# Reading an antibody interface with protease inhibitor Inh

The target is protease inhibitor Inh from Pseudomonas: MASSLVLPSRESLAGQWQLSSSSSPARTCVLELAAQPPMLTGDLECATELLGERPSGWEPTPDGLWLFDQQGSGLVHLNRDGAGYSVSRQQGELTLGRKSRD

The starting antibody Fv, with VH and VL each numbered sequentially, is: VH: QVQLVQSGAEVKKPGSSVKVSCKASGYSYTLLNINWVRQAPGQGLEYLGIIVTVLETINYNEKFKGRVTITADKSTSTAYMELSSLRSEDTAVYYCARLKPYDRGSEKDYAVWGQGTMVTVSS VL: DVVMTQSPLSLPVTLGQPASISCRSSQSLVTSVGKNRLYWFQQRPGQSPRRLIYQASIRASGVPDRFSGSGSGTDFTLKISRVEAEDVGVYYCMQDYQYPYTFGQGTKLEIK

Here is the predicted structure of the unmutated complex.
Amino acid sequence: MASSLVLPSRESLAGQWQLSSSSSPARTCVLELAAQPPMLTGDLECATELLGERPSGWEPTPDGLWLFDQQGSGLVHLNRDGAGYSVSRQQGELTLGRKSRD
Amino acid sequence: QVQLVQSGAEVKKPGSSVKVSCKASGYSYTLLNINWVRQAPGQGLEYLGIIVTVLETINYNEKFKGRVTITADKSTSTAYMELSSLRSEDTAVYYCARLKPYDRGSEKDYAVWGQGTMVTVSS
Amino acid sequence: DVVMTQSPLSLPVTLGQPASISCRSSQSLVTSVGKNRLYWFQQRPGQSPRRLIYQASIRASGVPDRFSGSGSGTDFTLKISRVEAEDVGVYYCMQDYQYPYTFGQGTKLEIK
Repeated sequence: MASSLVLPSRESLAGQWQLSSSSSPARTCVLELAAQPPMLTGDLECATELLGERPSGWEPTPDGLWLFDQQGSGLVHLNRDGAGYSVSRQQGELTLGRKSRD
Repeated sequence: QVQLVQSGAEVKKPGSSVKVSCKASGYSYTLLNINWVRQAPGQGLEYLGIIVTVLETINYNEKFKGRVTITADKSTSTAYMELSSLRSEDTAVYYCARLKPYDRGSEKDYAVWGQGTMVTVSS
Repeated sequence: DVVMTQSPLSLPVTLGQPASISCRSSQSLVTSVGKNRLYWFQQRPGQSPRRLIYQASIRASGVPDRFSGSGSGTDFTLKISRVEAEDVGVYYCMQDYQYPYTFGQGTKLEIK
């Protein structure tokens, strides 16, 4: 039977998130995911250091989440991992987790 | 695999307009970005502009002074480029392309060029 | 606009020999994190272009390892270590550092 993977809405994912890498465990980048347009704001300089390029936007997929640069080019696809997202890279695991603030 | 399939060749008179379509097909992915590039016969590549549908932005090469209009229809995964006030110098093959989709070769975002659309502008 | 200048514009090469194509930009293409916004495309006769190299030196998926890119800032080089018959075509560099993106004039590679 086809999977339980459901494309989450941008509205359901919008809010504050934390981006971190196992290779830089002391550094956590607080990011704001907007729903419309799907902009990425917050500590983008921190995110640039972890990603290697400056992110500008995001988009959910059935199995994860894309981060994009200003040209719409995918920088990384993170896979679903519990309530958040993660992906293993050569330089370590990259994790995007919900920031509990409200 | 993602493919970009363009509309067919067109023959146009000077002063008219042409609208070229570019449909993304293959795996079901959203139309994230589409660049437009042209190539006059025997000449090099010339950039026209880009639509970034995920960010809802469009950037044009100012050389065309507002003659180029780029749009997209997400429901059909199709991008369009319209060139108005056509001149004989606009005779070219027009390409749509995804030039920098993903640096690490993800199966979800591909660099690819359409097959090209010949537009001939003649009296 | 960023001006991209290729040399040579015509490159006859003997099969099995190396080839080298130069591309120079009118301004630096290096980002604040040290990445060069430079591409190489190949256009075989009668075909659409295809991406060979991005970020000046990274081969795109499916591109043979005889192709390599190097350089930084304003000076870039595409090398083919051993030219094969299928390498005939026109090669273009392109920058995506700033809009509008611009191409070099192209280098026509021919087997002599």

Every structure and every effect on binding described here comes from computation, not experiment.

## VH L31Y + VH E107P + VL R37K

Q: How does VH L31Y + VH E107P + VL R37K compare with the starting design?

A: It is predicted to do better and becomes the parent for subsequent mutants. Two previously idle positions engage: VH Y31 meets target F68, and VH P107 meets target W66. VL K37 preserves the salt bridge to target E53. Covering aromatic surface plausibly helps, though no single replacement can take credit.

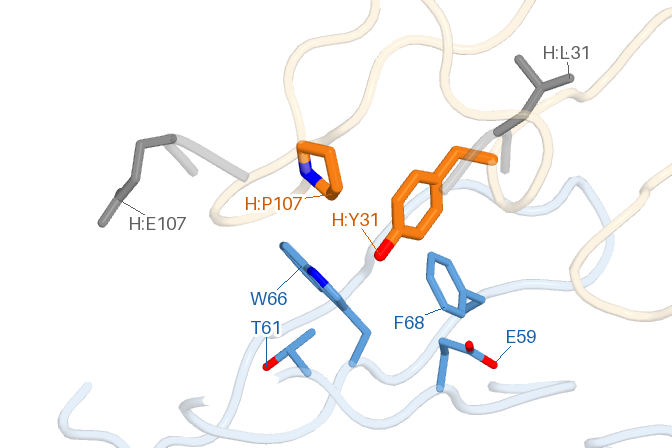
VH L31Y + VH E107P near target W66 and F68, with old side chains gray, new ones orange and target residues blue. Only one of the repeated predictions is pictured each time, with dashes for its possible hydrogen bonds; only those that persist from model to model count as bonds in the text.

## VH T30R + VH S106Y + VL K35W

Q: Is VH T30R + VH S106Y + VL K35W a gain or a loss?

A: A large predicted loss. VH R30 adds a salt bridge to target E59, but VH Y106 loses target G74. VL W35 merely rests against target G52 and E53, where lysine makes a backbone hydrogen bond and a salt bridge. Those polar links may matter more than bulk.

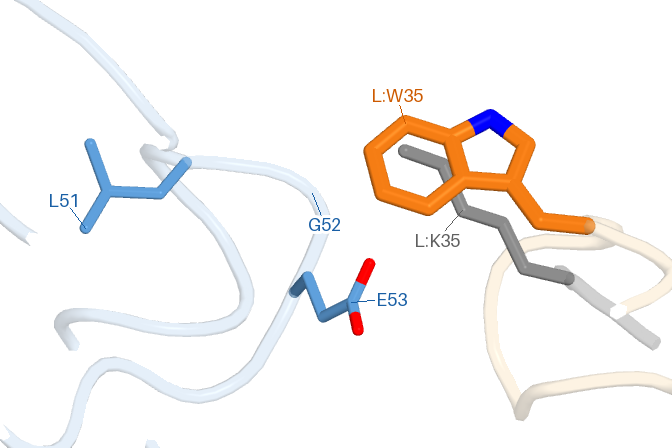
VL K35W beside target G52 and E53.

## VH L55F + VL Y39L

Q: Is VH L55F + VL Y39L positive, negative or null for affinity?

A: Strongly negative, by prediction. In the parent, VH L55 lies against target S56, G57 and Q70, while VL Y39 grazes target Q71. The mutant cannot be placed reliably, so the cause stays open.

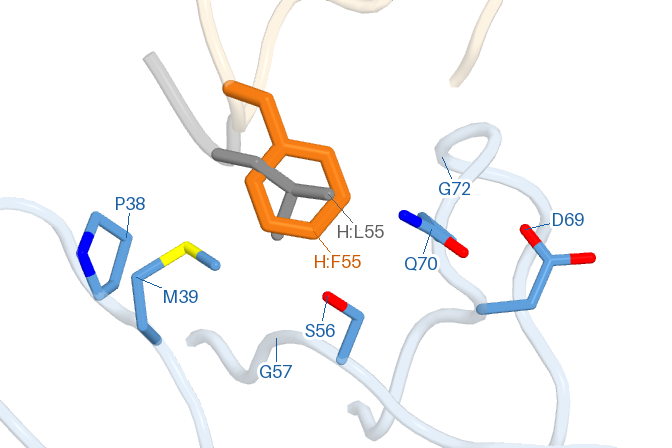
VH L55F near target S56, G57 and Q70.

## VH V52Y + VH L55R + VH Y102H

Q: Should VH V52Y + VH L55R + VH Y102H increase affinity?

A: No; a large decrease is expected. Larger residues replace VH V52 and L55, which sit against target Q71 and Q70 respectively; VH Y102 only brushes target G74. Crowding is conceivable, but there is no dependable structure to check.

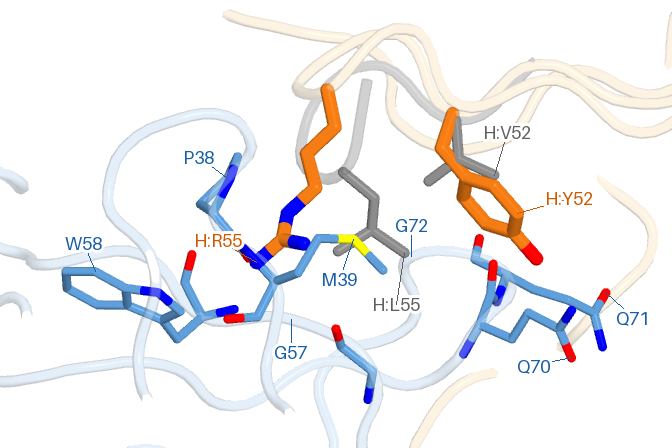
VH V52Y + VH L55R laid onto the parent's pose, near target Q70 and Q71.

## VH N33W + VH Y102F + VL Y101R

Q: How does VH N33W + VH Y102F + VL Y101R fare against the parent?

A: It is predicted to fall far short. VH W33 and F102 reach target F68 and W66, and VL R101 exchanges packing on target Q71 for a hydrogen bond to S73. The antibody shifts, however, and VH Y31 and L55 lose packing that the new contacts apparently cannot replace.

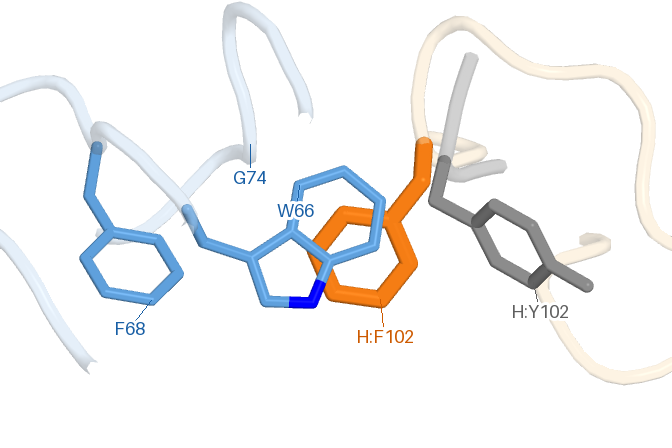
VH Y102F near target W66 and G74, with the parent overlaid.

## VH E56S + VH R104Y

Q: Would you call VH E56S + VH R104Y a gain or a loss?

A: A wash, as modelled. VH S56 gives up a salt bridge to target R10 and a hydrogen bond to Q36. VH Y104, unlike the barely engaged arginine, hydrogen-bonds to target D69 and G74, while VH K100 loses its bridge to target E53. Gains and losses may cancel, and the parent stays.

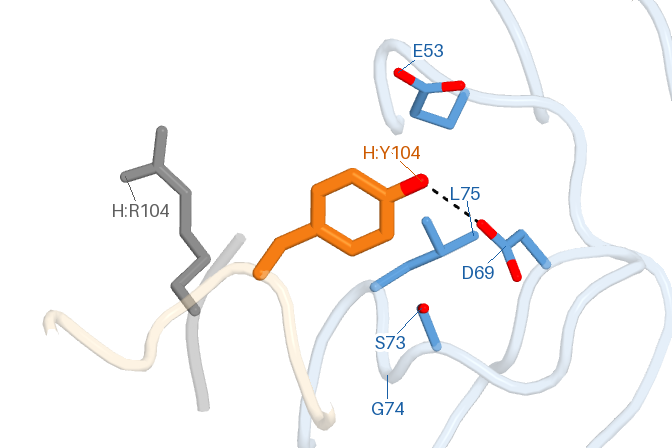
VH R104Y among target E53, D69 and G74.

## VH G105P

Q: How would you rate VH G105P for affinity?

A: Null, according to the prediction. This CDR-H3 position swaps a faint touch on target H77 for one on W66. VH R104 takes over from VH P107 against that tryptophan, seemingly an even trade. The parent keeps glycine.

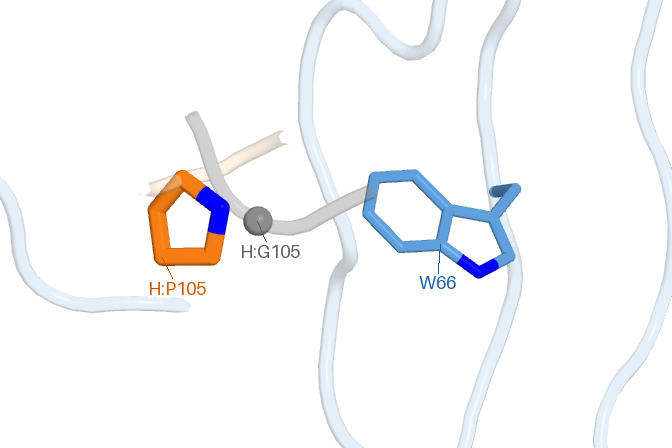
VH G105P beside target W66.

## VL V33E

Q: Is VL V33E expected to raise affinity?

A: No; a steep drop is expected. This CDR-L1 valine nestles against target T48, E49 and G52. Glutamate keeps only the first contact and approaches target E45, suggesting charge repulsion on top of lost packing.

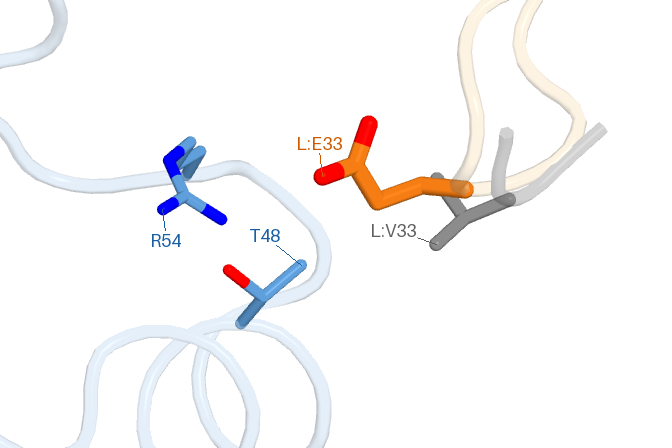
VL V33E near target T48 and R54, with the parent overlaid.

## VH E56Y + VH T57F

Q: How does VH E56Y + VH T57F measure up to the parent?

A: It is computed to do far worse. VH E56 bonds to target R10 and Q36, while VH T57 has no lasting partner. Losing that glutamate is tolerated in the VH E56S mutant, so aromatic bulk may be responsible, though no trustworthy pose emerges.

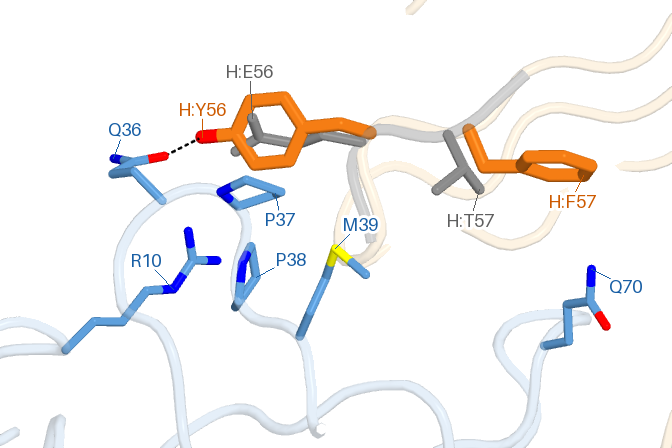
VH E56Y + VH T57F near target R10, Q36 and P37.

## VH L55D

Q: Does binding gain or lose from VH L55D?

A: It is predicted to lose heavily. Aspartate hydrogen-bonds to target Q70 but abandons leucine's packing across S56, G57 and Q70. The antibody moves, and VH V52 leaves target Q71. This lone replacement suggests that CDR-H2 needs nonpolar packing here.

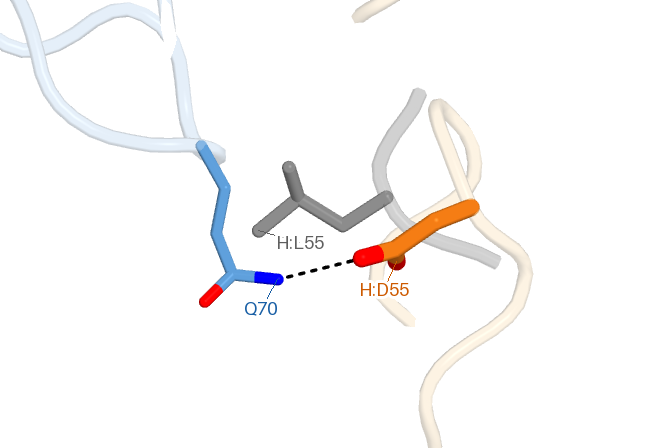
VH L55D beside target Q70, with the parent overlaid.

## VH P101G

Q: Positive, negative or null: where does VH P101G fall?

A: Positive, by prediction, and this mutant becomes the parent. Both residues only skim target S73, but VH R104 now forms a salt bridge with target D63 and lies against W66 and H77, while VH P107 leaves the tryptophan. Glycine's flexibility probably lets CDR-H3 reposition the arginine.

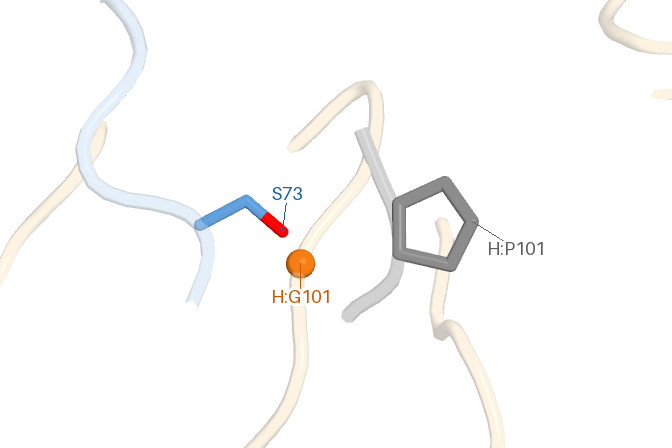
VH P101G beside target S73.

## VH N33S + VH R104K + VL Y39S

Q: Do you expect tighter binding from VH N33S + VH R104K + VL Y39S?

A: No; much weaker binding is expected. VH S33 switches from target G72 to the Q71 backbone, and VL S39 loses a marginal contact. VH K104 stays positive yet loses the bridge to target D63 and most packing. Arginine's reach and flat tip may matter, though this mutant cannot isolate them.

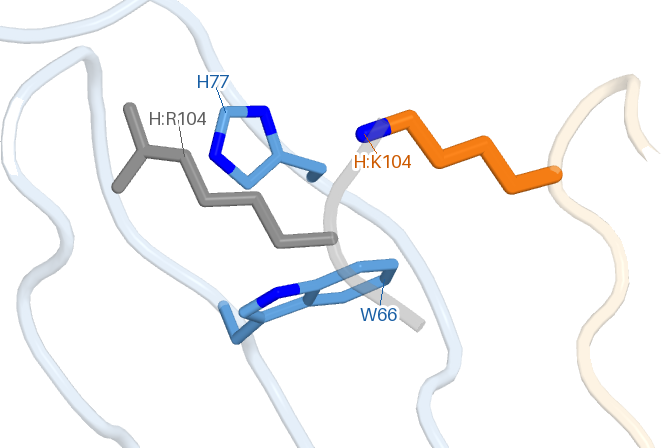
VH R104K near target W66 and H77, with the parent overlaid.

## VH L55N + VH R104N + VL Q55Y

Q: Where does VH L55N + VH R104N + VL Q55Y stand against the parent?

A: Far below it, as modelled. VL Y55 gains a hydrogen bond to target E53, but the pose changes. VH N55 scarcely reaches target Q70, and VH N104 loses target D63, W66 and H77. Short polar side chains seem unable to hold these patches.

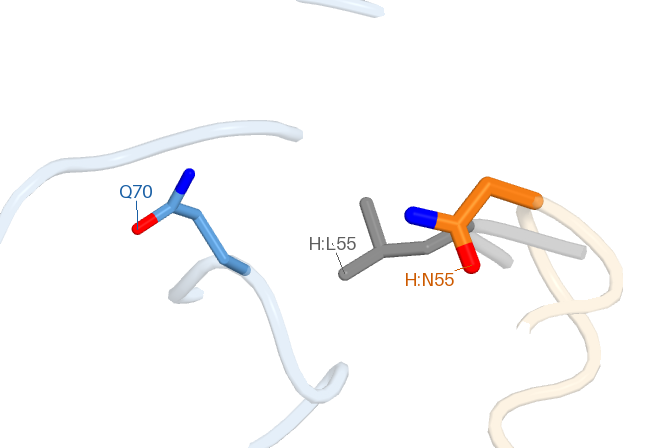
VH L55N beside target Q70, with the parent overlaid.

## VL S32N + VL V33H

Q: Is VL S32N + VL V33H a gain or a loss, in your view?

A: A predicted loss. VL position 32 remains peripheral, while VL H33 retains target T48 and E49 but loses G52. Compact valine may fit better beside this helix.

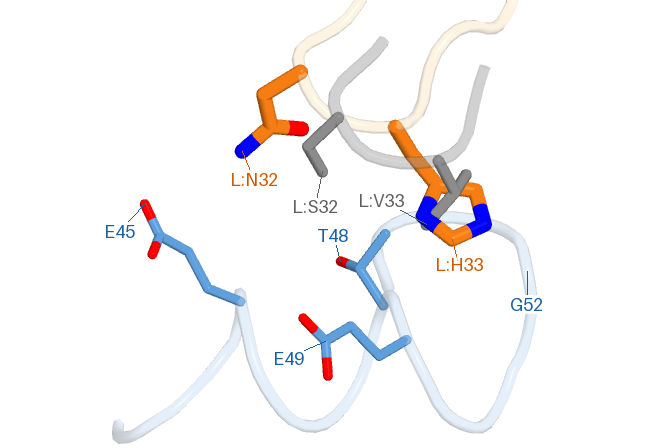
VL S32N + VL V33H near target T48, E49 and G52.

## VH Y31R + VL Y101H

Q: How does VH Y31R + VL Y101H rate for affinity?

A: The computed effect is null, so the parent stays. VH R31 trades tyrosine's contacts with target E59 for packing on F68. VL H101 loses a hydrogen bond to target Q71 but still leans on it, which may suffice.

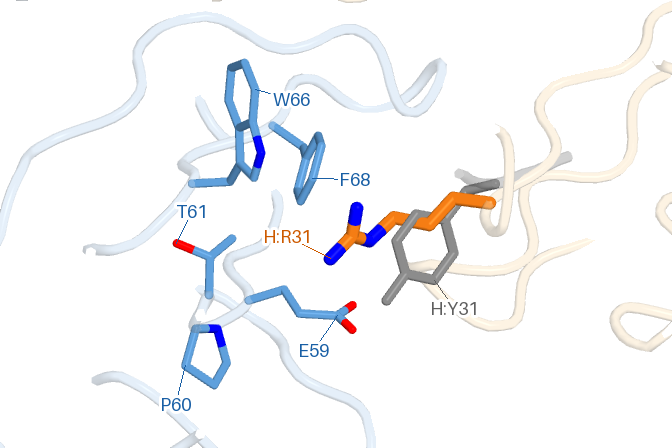
VH Y31R near target E59, W66 and F68.

## VH Y102K + VL Y99F

Q: Should affinity rise with VH Y102K + VL Y99F?

A: Yes, an increase is expected, and both replacements join the parent. VH K102 exchanges packing on target G74 for a hydrogen bond between their backbones. VL F99 lets go of target Q70, and VH T30 gains target E59. A better-seated CDR-H3 could explain this, but neither replacement is tested alone.

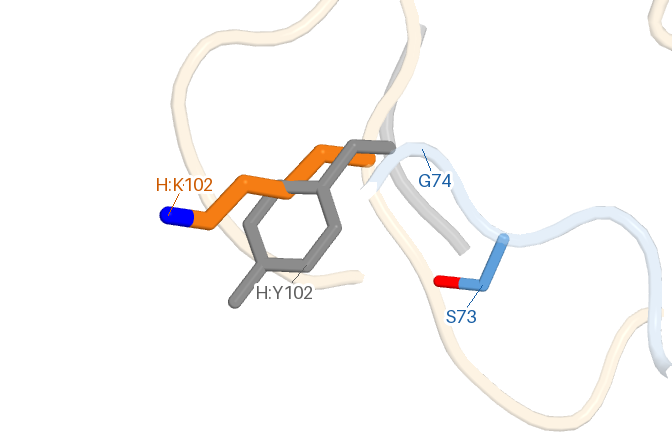
VH Y102K beside target S73 and G74.

## VH V52I + VH L55V + VL Y101F

Q: How does VH V52I + VH L55V + VL Y101F compare with the parent?

A: It is predicted to underperform by a wide margin. VH I52 and VL F101 still meet target Q71, but the shorter VH V55 keeps only target G57, losing S56 and Q70. VH R104 also loses its bridge to target D63. Together, even conservative replacements apparently disturb the fit.

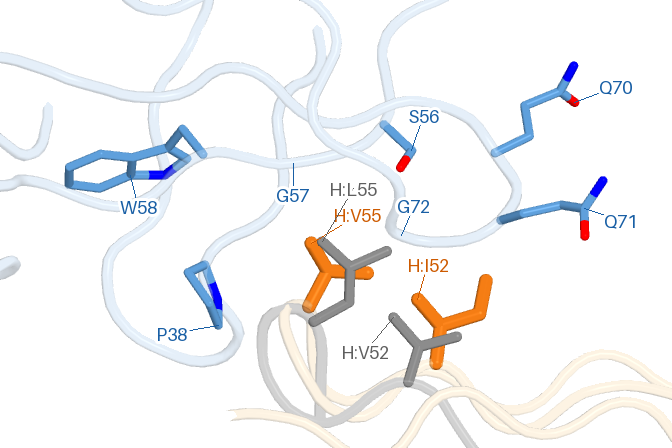
VH V52I + VH L55V near target G57, Q70 and Q71.

## VH V52W + VH K100R + VH G101R

Q: Would you judge VH V52W + VH K100R + VH G101R a gain or a loss?

A: A large predicted loss. In the parent, VH V52 touches target Q71, VH K100 bridges target E53 and D69, and VH G101 grazes target S73. All three grow and may crowd the site, but the mutant's placement is too uncertain to tell.

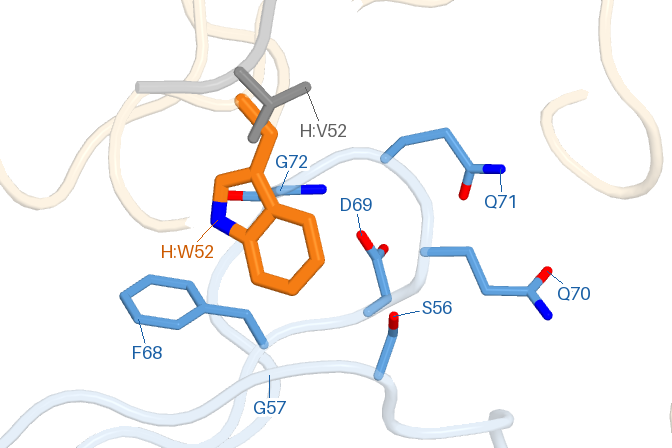
VH V52W near target F68, Q70 and Q71.

## What the target wants

The best design, predicted to bind far better than the start, carries VH L31Y + VH P101G + VH Y102K + VH E107P + VL R37K + VL Y99F: VH: QVQLVQSGAEVKKPGSSVKVSCKASGYSYTYLNINWVRQAPGQGLEYLGIIVTVLETINYNEKFKGRVTITADKSTSTAYMELSSLRSEDTAVYYCARLKGKDRGSPKDYAVWGQGTMVTVSS VL: DVVMTQSPLSLPVTLGQPASISCRSSQSLVTSVGKNKLYWFQQRPGQSPRRLIYQASIRASGVPDRFSGSGSGTDFTLKISRVEAEDVGVYYCMQDYQFPYTFGQGTKLEIK

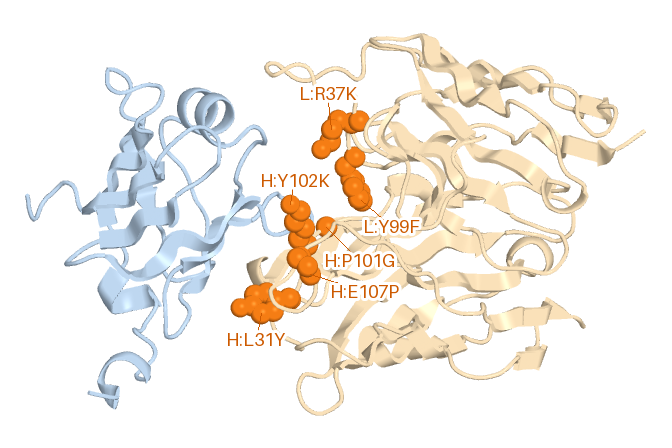
The final complex, with the target pale blue, the binder pale orange and side chains differing from the start as orange spheres.

The predictions favor positive side chains facing the target's acids: VL K35, VL K37 and VH K100 around target E53, with VH K100 also reaching target D69. In CDR-H3, they favor flexible VH G101, a backbone bond from VH K102 to target G74, and VH R104 reaching target D63, W66 and H77.

They also favor closely fitted packing: VH L55 on target S56, G57 and Q70; VH V52 and a ring at VL 101 on target Q71; VH Y31 and V54 on target F68; and small, nonpolar VL V33 beside target T48.

The clearest things to avoid are acids at VH 55 and VL 33, each predicted to be very costly alone. Every other mutant that replaces VH L55 or enlarges VH V52 also fares far worse, although accompanying replacements may share the blame.